# Side-chain swaps in a minibinder against a YgjP-like metallopeptidase domain

Target, a YgjP-like metallopeptidase domain-containing protein from Candidatus Magasanikbacteria: MSSLPLSYTIRRHPRAKNVRILIKPDASVVVSAPKRVSKKFIDTFVTTQQTWVREQIEKLKTTSHRWEAPHGVLQDSYQSCKARALQFVHERLRHYSEHYGYEYQRVSIKKMSSRWGSCSSEGNLSFHYRLLFLPLELADYVIVHELCHLKELNHSQRFWRQVRETVPDYRKRKYVLDRYSI

Starting minibinder, 63 residues: MTLVAEPGSDLVASGEGFAAMDRMREALLAAARENPNPEERRFEIDYVERMHRRQARELRRLQ

Backbone model:
Amino acid sequence: MSSLPLSYTIRRHPRAKNVRILIKPDASVVVSAPKRVSKKFIDTFVTTQQTWVREQIEKLKTTSHRWEAPHGVLQDSYQSCKARALQFVHERLRHYSEHYGYEYQRVSIKKMSSRWGSCSSEGNLSFHYRLLFLPLELADYVIVHELCHLKELNHSQRFWRQVRETVPDYRKRKYVLDRYSI
Amino acid sequence: MTLVAEPGSDLVASGEGFAAMDRMREALLAAARENPNPEERRFEIDYVERMHRRQARELRRLQ
Repeated sequence: MSSLPLSYTIRRHPRAKNVRILIKPDASVVVSAPKRVSKKFIDTFVTTQQTWVREQIEKLKTTSHRWEAPHGVLQDSYQSCKARALQFVHERLRHYSEHYGYEYQRVSIKKMSSRWGSCSSEGNLSFHYRLLFLPLELADYVIVHELCHLKELNHSQRFWRQVRETVPDYRKRKYVLDRYSI
Repeated sequence: MTLVAEPGSDLVASGEGFAAMDRMREALLAAARENPNPEERRFEIDYVERMHRRQARELRRLQ
């Protein structure tokens, strides 16, 4: 059976200057485009990105087990996700702490306005509940980032050297993570 | 939560990024040149060139 064409809807905006592909958590695809860009151009644009888009959709499928529950899929809200997100973060922290050996104090799940995680000077780690929905490689990057802040508070060369020990492709992961809306 | 992807995000980060970036530019220019509306055609061509320059900068930064 040959692959089906990628399905998407188009939304045009009078002030938009760029074509953007939006992949939603339910794997639906929306293309945001300027008004002066034709449908044929948009279809060509999507065709050039089809492999990448399908890869991102597949990544969403492989992460779904983290937010599925016996009585349905977890809602995208702090209250619904807090416990599962905390479990997920603890599992990943244990994994990376075996390498780094850094001591941390309290771990909290929050609904932050503009960041995926933070580390206080006292060693308290905080993470956005939506880490639960990120591909594992991106969530791991956030976790390692905050772990390394236990030893280096700023983003010095020393800090990034430590991150590279377990996340050598951190530049790529950061670039992709910046494309997710919080 | 929504992933907002600009063209070639993962391809920009890969070792094959420049070749893929050039192929995308040529495909989009071909589509734009077929557009009979002159205002849309000019806009589409300008967009492709802006996109290409931005992608080239990002790919160099990631290396």

The binder's N-terminal strand paired with the target's strand at Ile21 and Ile23, and with the backbone near the target's C-terminus. A short first helix lay by target Trp52, while the second and third helices met the target helix carrying Phe41 and Phe45. The structures and binding effects described here, however plausible, were computed rather than measured. Each variant was compared with the baseline, the best design up to that point.

## The second and third helices

Phenylalanine in place of Arg54 ranked level with the baseline. The arginine had only grazed target Asn18, and the ring found no steady partner, so this third-helix position probably contributed little with either residue.

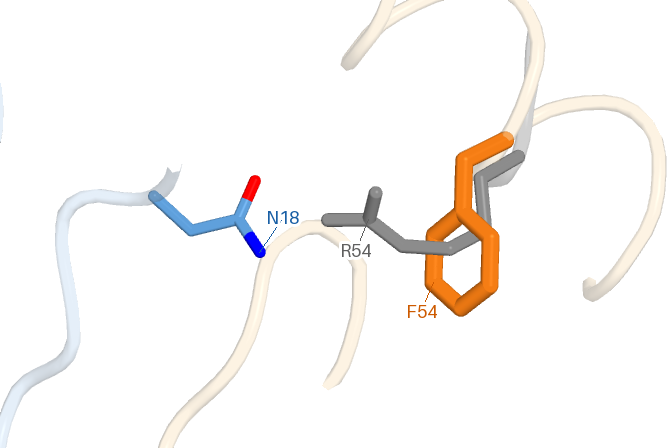
Phenylalanine in place of Arg54 near target Asn18, with the old side chain gray, the new one orange and the target blue. The close-ups each come from a single predicted structure, whose polar contacts are dashed; some don't hold up in repeat predictions, and the text doesn't count them.

With tryptophan in place of Arg50, the predicted effect was neutral. A hydrogen bond to the backbone of target Lys17 gave way to contact with target Asn18, possibly an even trade.

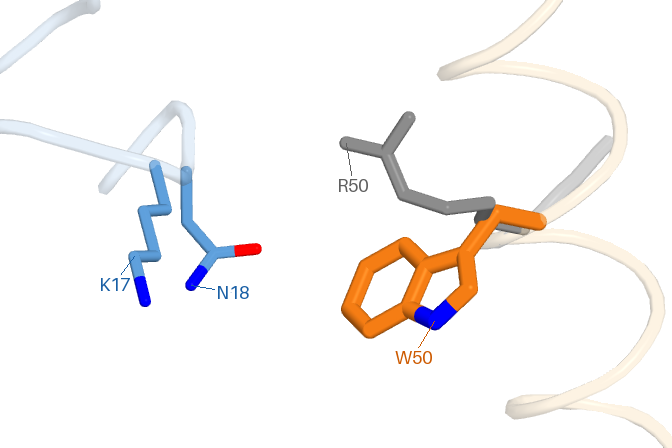
Tryptophan in place of Arg50, beside target Lys17 and Asn18.

Threonine in place of Tyr47 came out about even in the prediction. The tyrosine had rested against target Asn18, Val19 and Phe41 and hydrogen-bonded to the Val19 backbone, whereas threonine merely brushed target Lys17. The contacts did not explain why so much could be lost without cost.

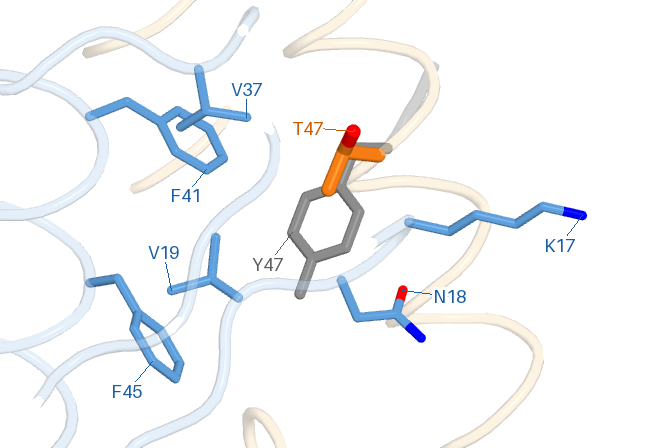
Threonine in place of Tyr47, with target Lys17, Asn18, Val19 and Phe41.

On the second helix, phenylalanine in place of Met24 left the ranking essentially unchanged. Both hydrophobic side chains leaned on target Thr48, and the ring reached nothing new. The starting design remained the baseline.

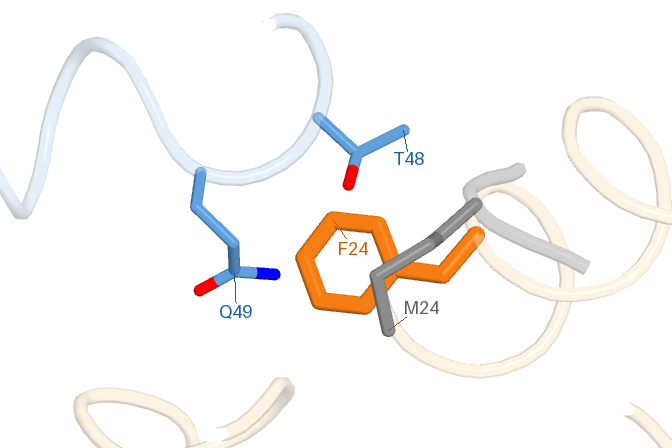
Phenylalanine in place of Met24, next to target Thr48 and Gln49.

## The first helix and the strand

Glycine in place of Asp10 outperformed the baseline in silico. The aspartate had lain against target Trp52, while the glycine backbone hydrogen-bonded to target Gln49. Binder Ser9 left Trp52, binder Ala13 met target Tyr175, and binder Glu58 gained a hydrogen bond to Tyr175 and a salt bridge with target Arg179. Removing a carboxylate from beside an aromatic ring may have lowered the cost of shedding water and let the helix settle differently. This swap was carried forward.

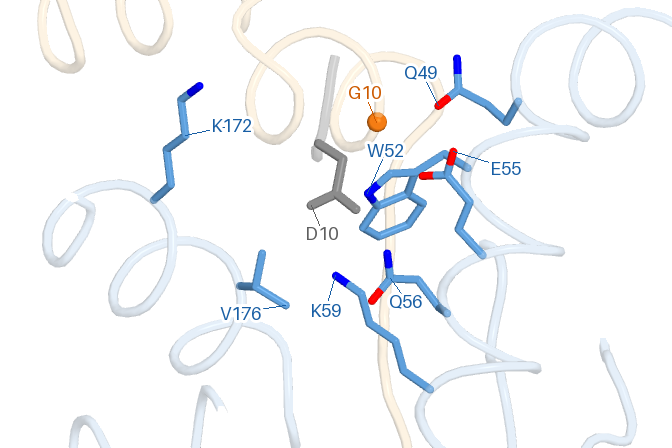
Glycine in place of Asp10, with target residues including Gln49, Trp52 and Glu55.

Isoleucine in place of Val4 tied with the new baseline in the prediction. It kept the contact with target Arg20 and the backbone hydrogen bond with target Arg179, and also touched target Leu22. Both residues are branched and suit strands, which may explain why they were interchangeable.

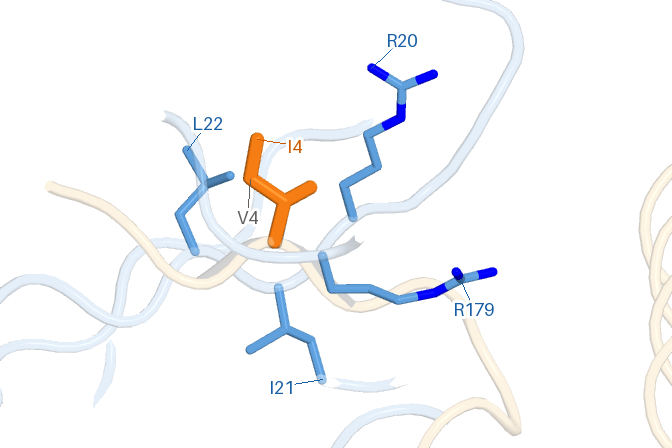
Isoleucine in place of Val4, among target Arg20, Ile21, Leu22 and Arg179.

## Around the rim of the interface

Valine in place of Ala27 made no real difference to the ranking. Either residue only skimmed target Thr44 and Thr48 from the second helix, so the added bulk apparently filled no useful space.

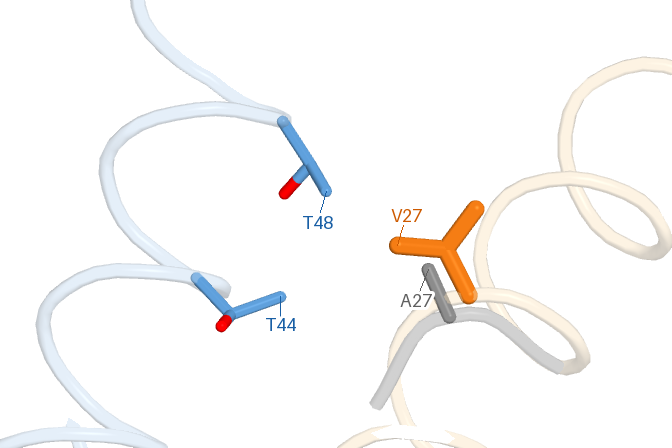
Valine in place of Ala27, opposite target Thr44 and Thr48.

A charge reversal on the third helix, arginine in place of Glu58, performed on a par with the baseline in silico. The hydrogen bond to target Tyr175 disappeared, and the salt bridge with target Arg179 became a meeting of like charges. Binder Ala13 also left Tyr175, while binder Ser9 returned to target Trp52. The glutamate's polar contacts therefore seemed dispensable.

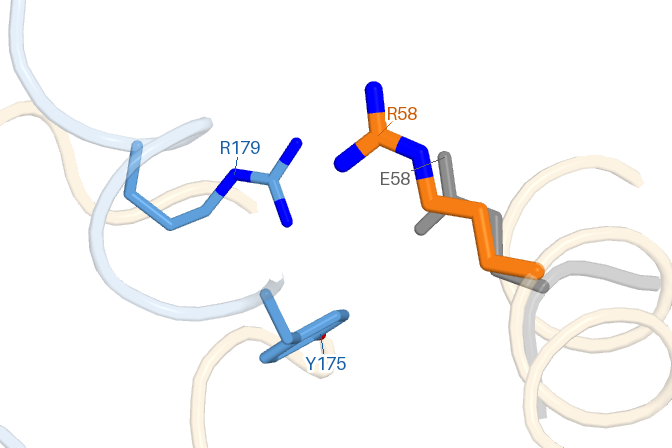
Arginine in place of Glu58, near target Tyr175 and Arg179.

The predicted effect of aspartate in place of Glu6 was negligible. In the loop after the strand, the shorter acid preserved the salt bridge with target Arg20, suggesting that either length could reach.

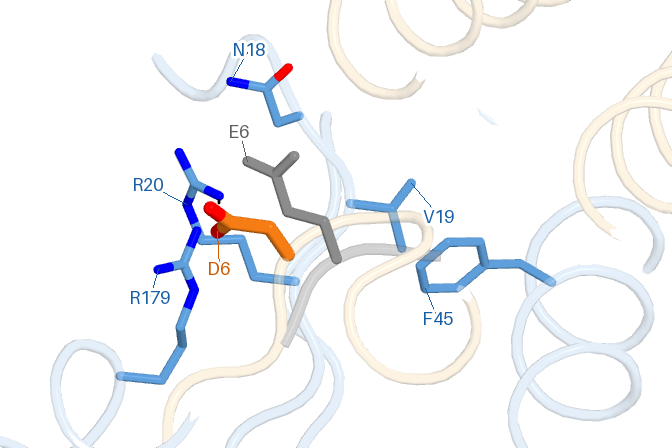
Aspartate in place of Glu6, with target Asn18, Val19 and Arg20.

Isoleucine in place of Val12 ranked alongside the baseline. Both first-helix residues sat against target Tyr175, and the extra carbon brought no new partner.

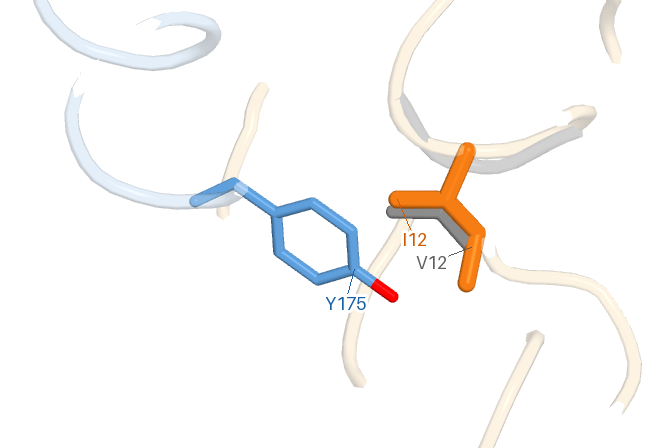
Isoleucine in place of Val12, beside target Tyr175.

Tryptophan in place of Ala31 came out behind in the prediction. Alanine had fitted against target Thr44. The indole instead touched target Lys40 and Phe41 and hydrogen-bonded to target Ser38, while binder Glu34 lost its salt bridge with Lys40. The large ring may have disturbed the close fit of the second helix by more than its new contacts repaid.

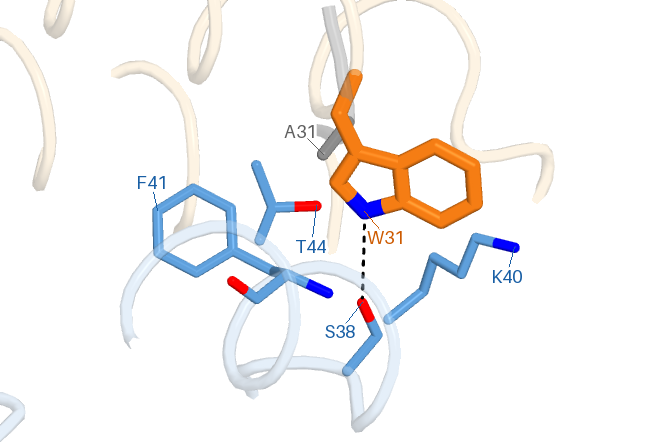
Tryptophan in place of Ala31, among target Ser38, Lys40, Phe41 and Thr44.

## The first helix, its loop and the strand

Lysine in place of Ala13 ranked about the same as the baseline. Alanine's contacts with target Trp52 and Tyr175 were replaced by a positive charge near target Lys59, and binder Glu58 lost its polar contacts. These changes looked unfavorable and did not account for the tie. The baseline still carried only the Gly10 swap.

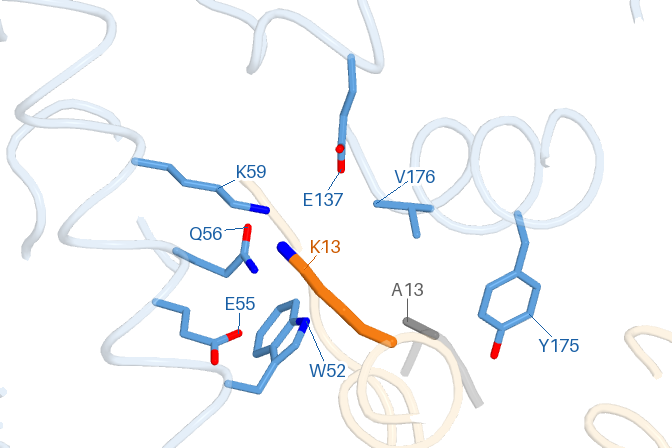
Lysine in place of Ala13, with target residues including Trp52, Lys59 and Tyr175.

For phenylalanine in place of Pro7, the predicted effect was positive. Both loop residues contacted target Phe45, but the backbone of binder Gly8 now hydrogen-bonded to target Gln49, and binder Met1 reached target Pro25 and Arg130. An aromatic ring may have covered Phe45 better, or removing proline may have freed the loop. The gain came even though binder Glu58 lost its polar contacts and binder Leu62 left target Arg171. Phe7 joined Gly10 in the baseline.

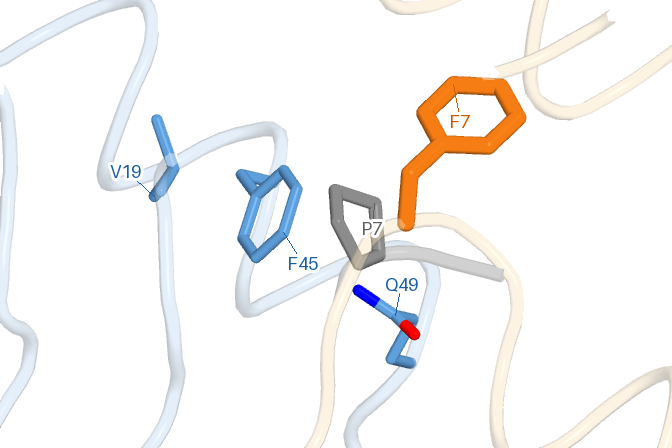
Phenylalanine in place of Pro7, near target Val19, Phe45 and Gln49.

Leucine in place of Ser9 underperformed that baseline in silico. Serine had made only glancing contact, whereas leucine pressed against target Trp52, Tyr175 and Arg179, and its backbone hydrogen-bonded to target Gln49. Binder Leu62 regained target Arg171, but binder Ala13 lost Tyr175 and binder Met1 lost target Pro25. Leucine may have acted as a wedge, making its own contacts at the expense of the surrounding fit.

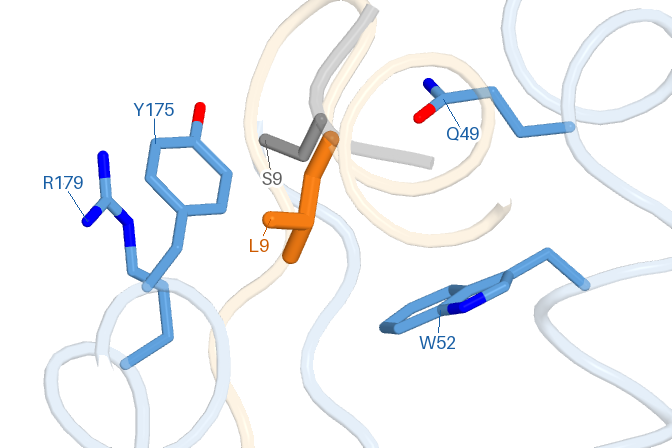
Leucine in place of Ser9, among target Gln49, Trp52, Tyr175 and Arg179.

The variant with tyrosine in place of Ala5 ranked worse. It kept the backbone hydrogen bond with target Ile21 and the contact with target Trp52, and added packing against Ile21. No lost contact explained the result, though crowding beside the paired strands was one possibility.

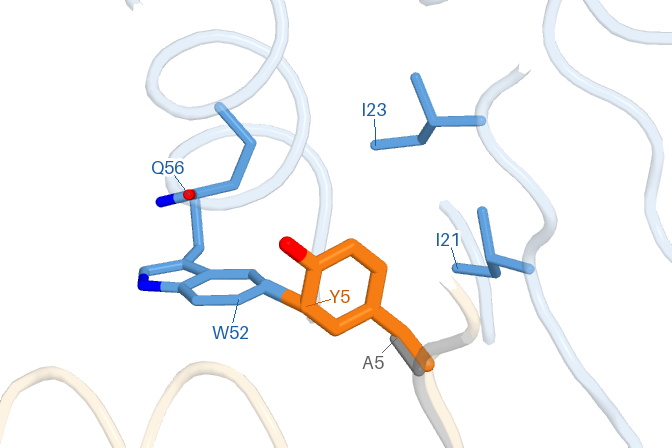
Tyrosine in place of Ala5, with target Ile21, Ile23, Trp52 and Gln56.

## The interface as a whole

The best design overall carried phenylalanine in place of Pro7 and glycine in place of Asp10. It ranked far better than the start, and its interface was predicted with confidence.

Final sequence: MTLVAEFGSGLVASGEGFAAMDRMREALLAAARENPNPEERRFEIDYVERMHRRQARELRRLQ

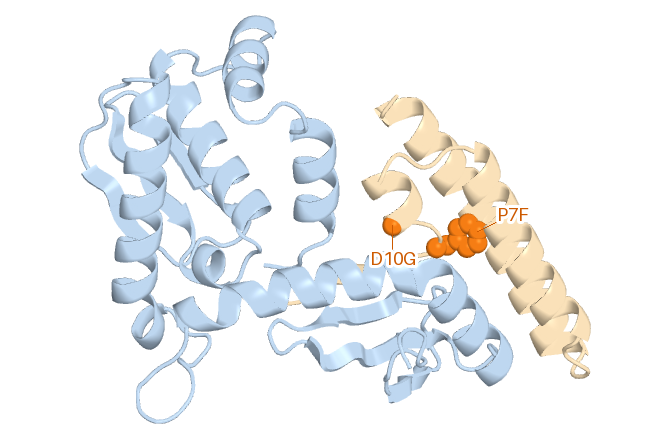
The final complex, with the target pale blue, the binder pale orange and the side chains that differ from the start as orange spheres.

The predictions favored a binder whose N-terminal residues made backbone hydrogen bonds with target Ile21, Ile23, Arg179 and Ser181. Hydrophobic side chains accompanied this pairing, with binder Met1 by target Trp116, Phe133 and Tyr180, and binder Leu3 by target Ile23 and Trp52. On the helices, binder Leu28, Ala32 and Val48 surrounded target Phe41, and binder Phe43 covered target Pro34, Arg36 and Val37. The binder's acidic Glu34, Glu39 and Glu44 met target Lys40, Arg36 and Ser38, respectively. None of these side chains was swapped, so their importance was inferred from the modelled contacts alone.

The predicted gains came from the loop and first helix, which favored phenylalanine at binder position 7, against target Phe45, and glycine over aspartate at position 10, near target Gln49 and Trp52. Conservative swaps at binder positions 4, 6 and 12 changed little, as did the swaps tried at 13, 24, 27, 47, 50, 54 and 58. The predictions favored keeping binder positions 5, 9 and 31 small, since the bulky residue tried at each touched more of the target yet ranked worse.